The binder covers a surface of the Jiangella anti-anti-sigma regulatory factor made up of β-strands, adjoining loops and a helical stretch near the C-terminus, where hydrophobic and charged side chains lie side by side.

Target sequence: MSNDVAVQARDFGGCTILTVPGDLDAALADEIRWAASAAESRHVVVDLGRAGSVEPLAATVLVGLHQRIHARGGGVCVVTRDLGVRAQLERSAAGPAPRCYTEIGDALEASMSERQAGLARLA

The binder is a 117-residue nanobody (VHH) with the starting sequence: QWQLVESGGGLVQAGGSLRLSCTASGFISDNTIMGWYRQTAGNEREWVAFITGSGKTHYADSVKGRFTISRDNAKNTVYLQMNSLKPEDTAVYYCAAYDHRTPESSWGQGTPVTVSS

The predicted pose of the binder on its target:
Amino acid sequence: MSNDVAVQARDFGGCTILTVPGDLDAALADEIRWAASAAESRHVVVDLGRAGSVEPLAATVLVGLHQRIHARGGGVCVVTRDLGVRAQLERSAAGPAPRCYTEIGDALEASMSERQAGLARLA
Amino acid sequence: QWQLVESGGGLVQAGGSLRLSCTASGFISDNTIMGWYRQTAGNEREWVAFITGSGKTHYADSVKGRFTISRDNAKNTVYLQMNSLKPEDTAVYYCAAYDHRTPESSWGQGTPVTVSS
Repeated sequence: MSNDVAVQARDFGGCTILTVPGDLDAALADEIRWAASAAESRHVVVDLGRAGSVEPLAATVLVGLHQRIHARGGGVCVVTRDLGVRAQLERSAAGPAPRCYTEIGDALEASMSERQAGLARLA
Repeated sequence: QWQLVESGGGLVQAGGSLRLSCTASGFISDNTIMGWYRQTAGNEREWVAFITGSGKTHYADSVKGRFTISRDNAKNTVYLQMNSLKPEDTAVYYCAAYDHRTPESSWGQGTPVTVSS
């Protein structure tokens, strides 16, 4: 199932939404990293709504992506209803961690508000 | 692929009201997010409001309490009621839609709103 479907990237409101097709393993985490780099976006939402688990190495990759983007004024928001997934991401962080939301609307609001605050500073 | 058509823009005095409409040509479902964005010359589009398929609304801080987003799924239409308009609300307003079934977000052509002091 997960090995037949790729991460899907979509733009909405100046933010990049990356939809993960199932459990987050190391291969899908690399796809997320590639997609975020290709989009050149500082404001990324990773939708893990279909994931029931996250491999520890995959969580580390995702946290690392967040920290690199965070250092440049952006970040990663994560959509998940799974408390285990949230806990794994939080345990993997030795610094700023991605913020987790149960619904995509809340993640998008947070991401777009952060982007908008950045645009106001440049004006 | 959707086409989005905005309408309702125009010239209005500060303190006034306008209602924008956006009609989608494609299928709208409980998973479709629709929203409004605005842009002034030389700047990036900024989000204004969006509404999820379940009806939950989200607003930028600059418009909270003044703007109301709503949707009519039977008409494939989203509305933006803009009250207590200020000159800084002057922009081209764009409708956008997101659904995981489409390859990219769709944007309308924009409807200009001018708020005079």

All structures and all effects on binding described here are computed rather than measured. Residues are numbered sequentially along each chain, without an antibody numbering scheme. Each mutant is made from, and compared with, the best design so far, called the working design.

## Mutant 1: F50S

F50S is a large predicted loss for binding. In the starting design, Phe50 of CDR2 rests against Gly105, Leu108, Glu109 and Met112 of the target helix. With serine, the binder cannot be placed reliably, probably because a small polar side chain cannot cover this patch.

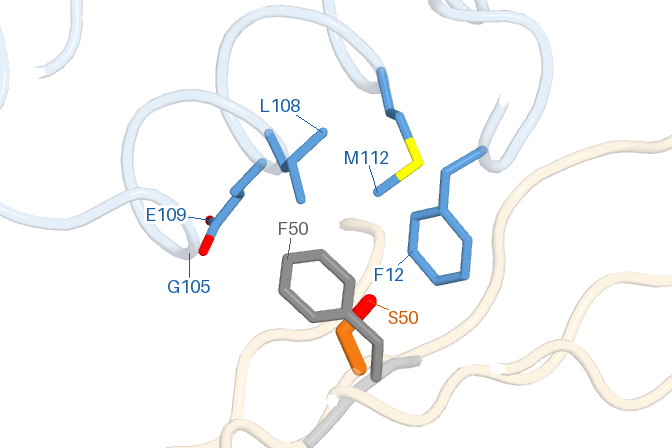
F50S, with the old side chain in gray, the new one in orange, and target Phe12, Gly105, Leu108, Glu109 and Met112 in blue. The close-ups each come from a single predicted structure, whose polar contacts are dashed; only those that persist from model to model count as bonds in the text.

## Mutant 2: H58R/P103G

The computed verdict on H58R/P103G is sharply reduced binding. His58 of CDR2 lies against target Gly105, Asp106 and Glu109 and hydrogen-bonds to the last, while Pro103 of CDR3 only grazes target Arg10. The mutant has no dependable pose, and the effects of the two mutations cannot be separated.

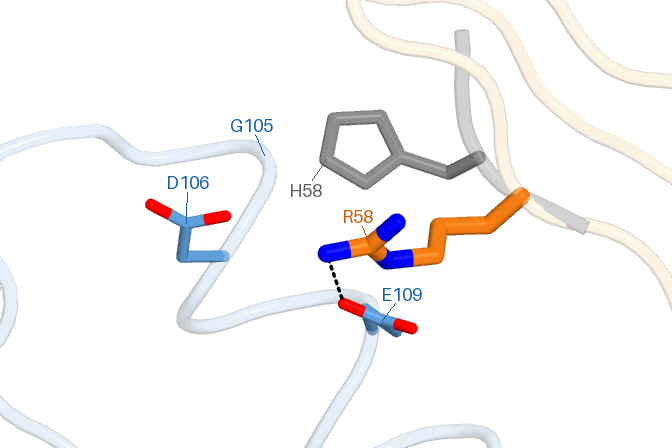
H58R beside target Gly105, Asp106 and Glu109.

## Mutant 3: K56R/H58R/R101L/T102S

Against the target, the K56R/H58R/R101L/T102S form is predicted to perform far worse than the working design. In CDR2, Arg56 keeps the lysine's salt bridge to target Asp106, and both new arginines pair with target Glu109, but Arg58 gives up the histidine's packing against Gly105 and Asp106. In CDR3, Leu101 makes little contact and Ser102 loses a backbone hydrogen bond to target Arg10. The added charge pairs apparently cannot make up for the lost fit.

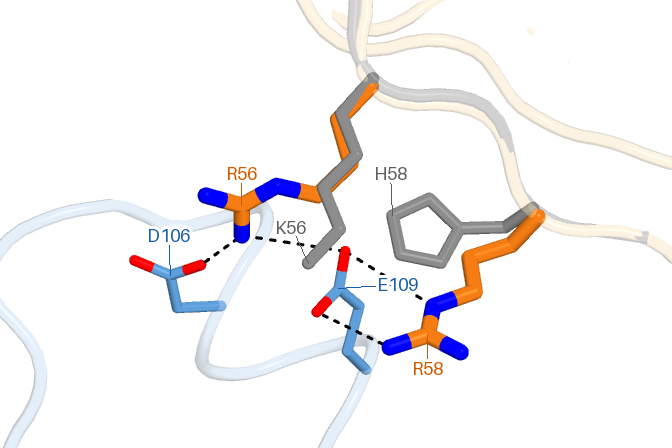
K56R and H58R with target Asp106 and Glu109.

## Mutant 4: A96R/Y98R

In summary, A96R/Y98R is a major predicted setback. Tyr98 of CDR3 sits against target Arg10, Phe12 and Ile17, and binder Ala96 just reaches that phenylalanine. No reliable pose emerges for the mutant. Two long, positively charged side chains are plausibly ill suited to a hydrophobic patch already bordered by an arginine.

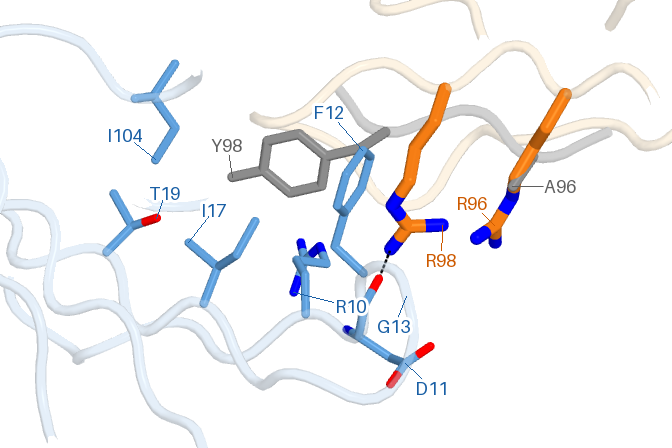
A96R and Y98R among target residues including Arg10, Phe12 and Ile17.

## Mutant 5: F50N

After F50N, modelled binding of the target deteriorates greatly. Of the phenylalanine's partners on the target helix, Asn50 retains only Met112, and the pose shifts. Binder Trp47 and His58 lose their hydrogen bonds to target Gln116 and Glu109, respectively, although binder Tyr98 finds new contacts. Together with F50S, this suggests that position 50 needs a hydrophobic side chain. The starting sequence remains the working design.

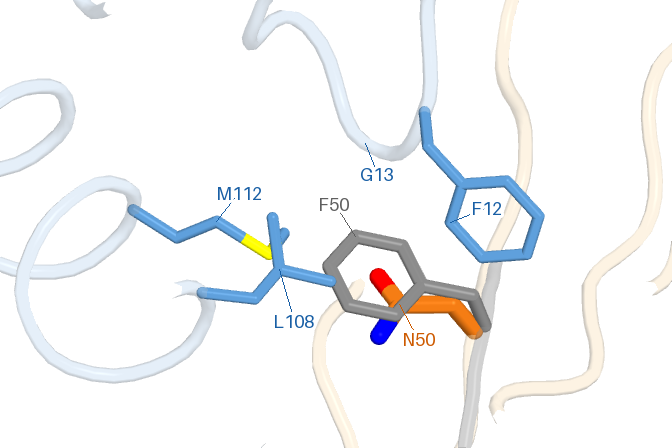
F50N with target Phe12, Gly13, Leu108 and Met112.

## Mutant 6: H58Y

The predicted grip of the H58Y mutant on the target tightens, and it becomes the working design. Tyr58 preserves the histidine's packing against target Gly105, Asp106 and Glu109, but trades the hydrogen bond to Glu109 for bonds to the backbone and side chain of Asp106. Binder Ile33 also reaches target Ile104. Tyrosine probably suits this site because it keeps a flat ring on the helix while extending a hydroxyl toward the aspartate.

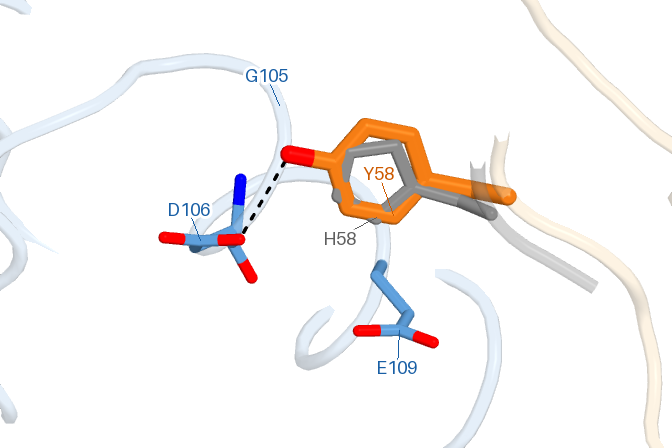
H58Y beside target Gly105, Asp106 and Glu109.

## Mutant 7: A97K/P103V

A97K/P103V is predicted to be binding-neutral and is not kept. In CDR3, Lys97 skims target Phe12 much as alanine does. Val103 settles against target Gln8, Arg10 and Thr19 and forms a backbone hydrogen bond to Arg10, perhaps using the amide hydrogen that proline lacks. Binder Arg101 gains a backbone bond to target Arg50, but binder Thr102 loses its own to Arg10, so gains and losses may cancel.

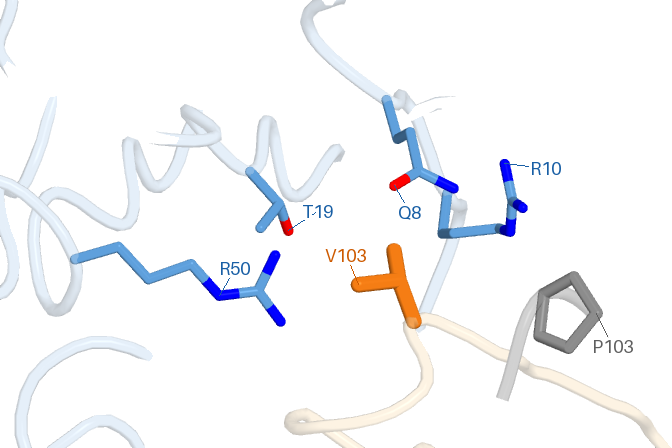
P103V with target Gln8, Arg10, Thr19 and Arg50.

## Mutant 8: M34I/A97K

The computed verdict on M34I/A97K is improved binding, and both mutations are carried forward. Position 34 in CDR1 and position 97 in CDR3 have only marginal contact with target Phe12, before and after. Elsewhere, binder Glu46 gains a hydrogen bond to target Gln116, and binder Ile33 leaves target Ile104. These contacts do not clearly explain the gain, and neither mutation can be credited alone.

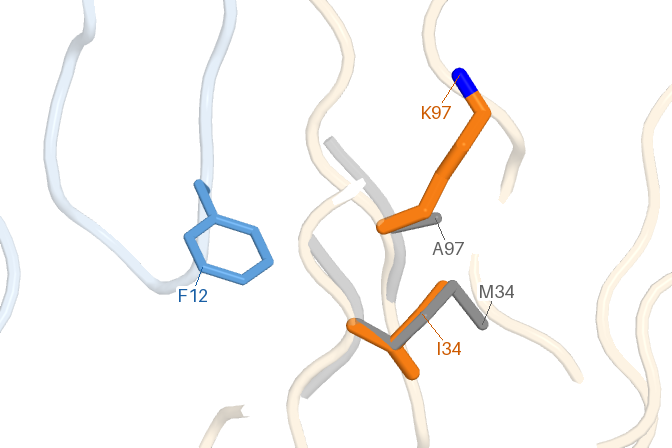
M34I and A97K near target Phe12.

## Mutant 9: G35R/K56R/Y58V/D99Q

Against the target, the G35R/K56R/Y58V/D99Q form is expected to perform far worse than the working design. No trustworthy pose is found. Y58V removes the ring and hydroxyl that engage target Asp106, and K56R alters that residue's salt-bridge partner. G35R puts a large charged group near target Phe12, while D99Q changes a residue that scarcely meets target Arg10. Any of these could contribute.

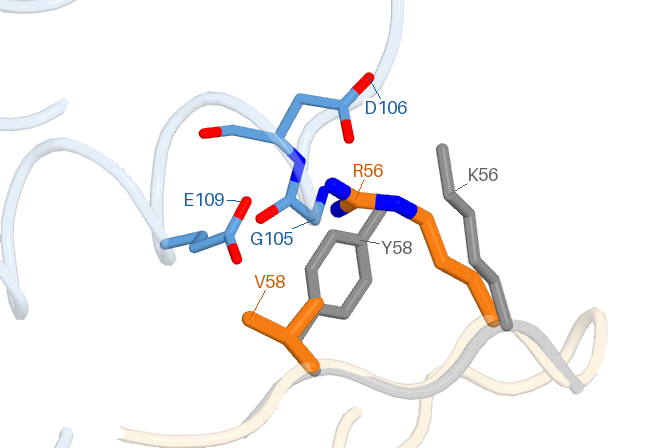
K56R and Y58V with target Gly105, Asp106 and Glu109.

## Mutant 10: F50L/P103V

In summary, F50L/P103V is a neutral change in predicted binding and is not retained. Leu50 keeps the contact that Phe50 now makes with target Phe12 but lets go of the helix, where binder Ile33 picks up target Leu108. Val103 again engages target Gln8, Arg10 and Thr19. The tolerance of leucine fits a need for hydrophobicity at position 50, although the valine may be offsetting a cost.

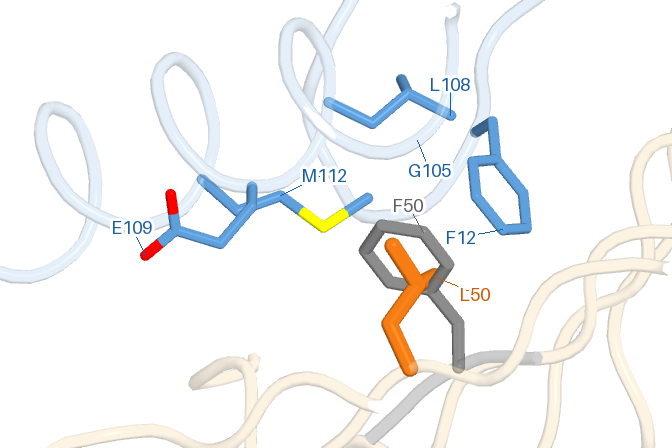
F50L with target Phe12, Gly105, Leu108, Glu109 and Met112.

## Mutant 11: Y58F/H100T

After Y58F/H100T, modelled binding of the target deteriorates severely. Phe58 still lies against target Gly105 and Glu109 but, lacking the hydroxyl, no longer engages Asp106. In CDR3, Thr100 replaces the histidine's backbone hydrogen bond to target Arg10 and contact with target Thr19 with a backbone bond to target Gln8. The result is consistent with an important role for the tyrosine hydroxyl, but does not isolate it.

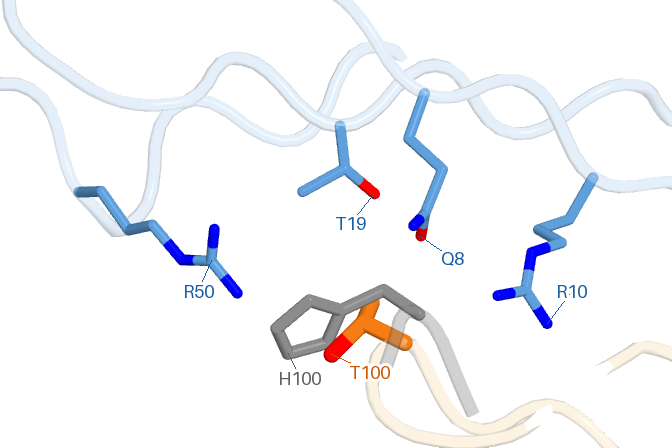
H100T with target Gln8, Arg10, Thr19 and Arg50.

## Mutant 12: H100V/P103V

The predicted grip of the H100V/P103V mutant neither tightens nor loosens, so the working design stands. Val100 meets target Ile104, and both it and binder Arg101 form backbone hydrogen bonds to target Arg50. Val103 bonds to target Arg10, which binder residues 100, 102 and 104 release. CDR3 appears to exchange one set of contacts for another of similar value.

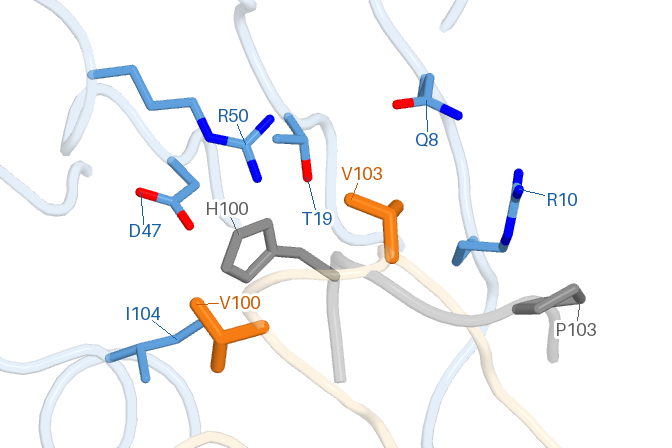
H100V and P103V among target residues including Gln8, Arg10, Thr19, Arg50 and Ile104.

## Mutant 13: Y58R/H100V

Y58R/H100V is a large predicted loss for binding. Arg58 forms salt bridges with target Asp106 and Glu109, but the tyrosine's packing against Gly105 and Asp106 disappears, as does the salt bridge from binder Lys56. Val100 keeps the backbone bond to target Arg10 without reaching target Thr19. As in mutant 3, complementary charge seems a poor substitute for a ring at position 58, though arginine is never tested there alone.

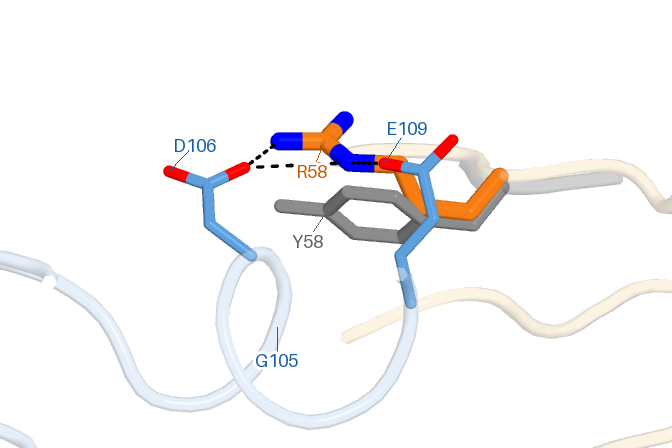
Y58R beside target Gly105, Asp106 and Glu109.

## Mutant 14: N31F/F50L/H100V/P103V

The computed verdict on N31F/F50L/H100V/P103V is improved binding, and all four mutations enter the working design. Leu50 contacts target Phe12 and Leu108, Val100 meets target Ile104, and binder Ile33 gains both Ile104 and Leu108. Val100 and binder Arg101 make backbone hydrogen bonds to target Arg50, while Val103 covers target Gln8, Arg10 and Thr19.

Position 31 of CDR1 has no consistent target contact as either residue. Since F50L/P103V and H100V/P103V are each neutral, the gain may reflect their combined hydrophobic packing, an indirect effect of Phe31, or both.

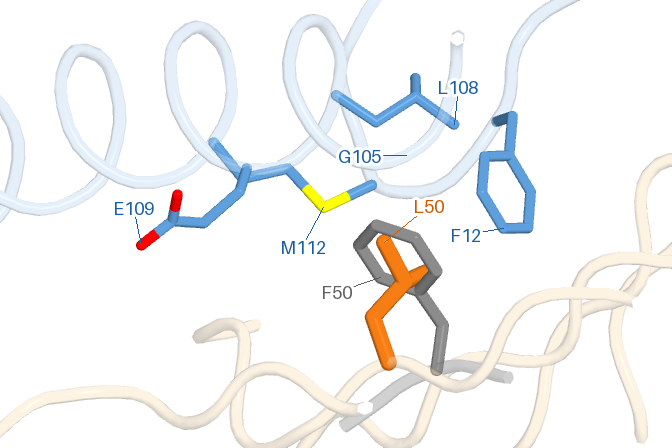
F50L alongside target Phe12, Gly105, Leu108, Glu109 and Met112.

## Mutant 15: G35I/K56N/V103Q/S105Q

Against the target, the G35I/K56N/V103Q/S105Q form is predicted to perform far worse than the working design. Ile35 reaches target Phe12 while binder Leu50 loses it, suggesting crowding. Asn56 exchanges the salt bridge to target Asp106 for a hydrogen bond to target Glu109. Gln103 bonds to target Asp47 in place of the valine's contacts, and Gln105 lacks the serine's hydrogen bond to the backbone of target Asp11. No single mutation can be blamed.

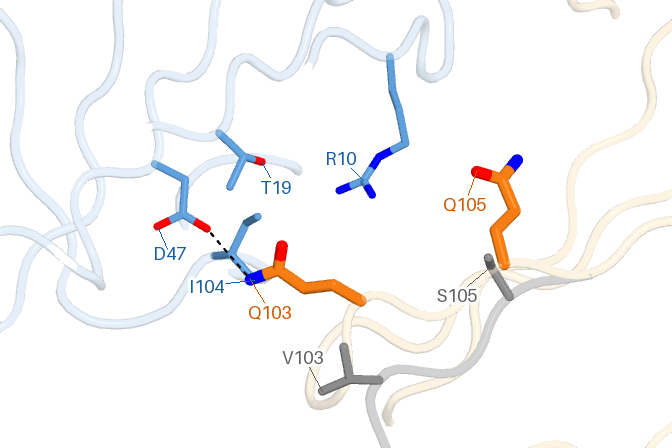
V103Q and S105Q with target Arg10, Thr19, Asp47 and Ile104.

## Mutant 16: K56Y/S105K

In summary, K56Y/S105K is a severe predicted setback, and the working design is unchanged. Tyrosine cannot supply the charge that pairs Lys56 with target Asp106, and lysine may be too long to replace Ser105 against the backbone of target Asp11. Both explanations are tentative because the mutant cannot be positioned with confidence.

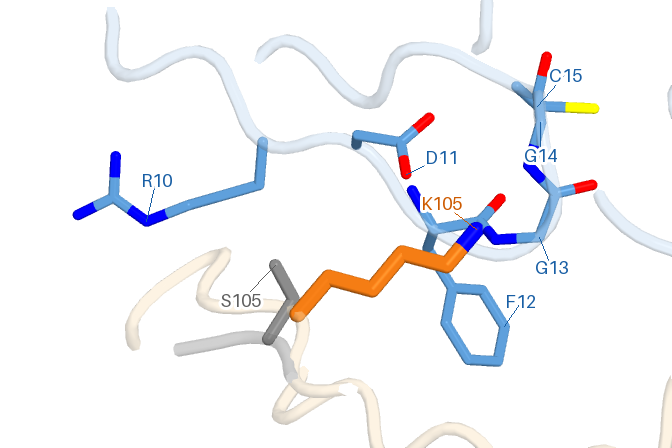
S105K near target Arg10, Asp11, Phe12, Gly13, Gly14 and Cys15.

## Final design and target preferences

The best design is mutant 14, which carries N31F/M34I/F50L/H58Y/A97K/H100V/P103V. Its predicted binding is far better than that of the starting nanobody, and its interface is modelled with confidence.

Final sequence: QWQLVESGGGLVQAGGSLRLSCTASGFISDFTIIGWYRQTAGNEREWVALITGSGKTYYADSVKGRFTISRDNAKNTVYLQMNSLKPEDTAVYYCAKYDVRTVESSWGQGTPVTVSS

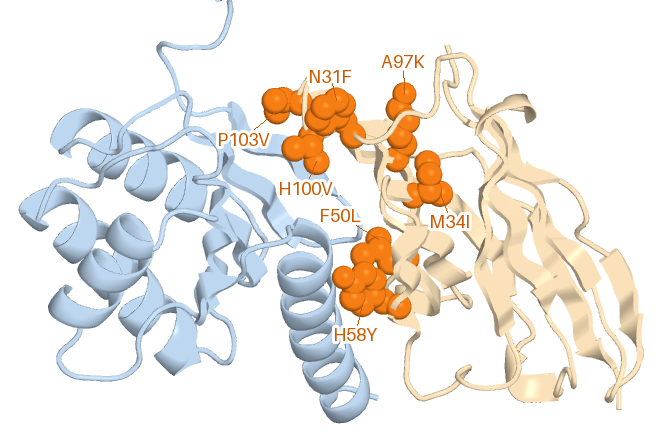
The final complex, with the target in pale blue, the binder in pale orange and side chains that differ from the start as orange spheres.

At the acidic patch on the target helix, the predictions favor tyrosine at binder position 58, packing on Gly105, Asp106 and Glu109 and hydrogen-bonding to Asp106. This is the only gain traced to a single mutation. They also favor a sizeable hydrophobic residue, phenylalanine or leucine, at position 50 beside target Phe12 and Leu108, with binder Ile33 and Tyr98 sharing the coverage of Phe12. Valines at 100 and 103 suit target Ile104 and the strand surface, with backbone bonds to target Arg50 and Arg10, but bring a gain only together with N31F and F50L. The framework residues Tyr37 and Glu44 to Trp47 cover the rest of the helix and are untested.

The clearest thing to avoid is a small polar residue at position 50. On the weaker evidence of combined mutations, the predictions disfavor arginine, valine or phenylalanine at 58, bulk at 35 and arginines at 96 and 98, and they favor keeping binder Lys56 for its salt bridge to target Asp106 and binder Ser105 for its hydrogen bond to the backbone of target Asp11.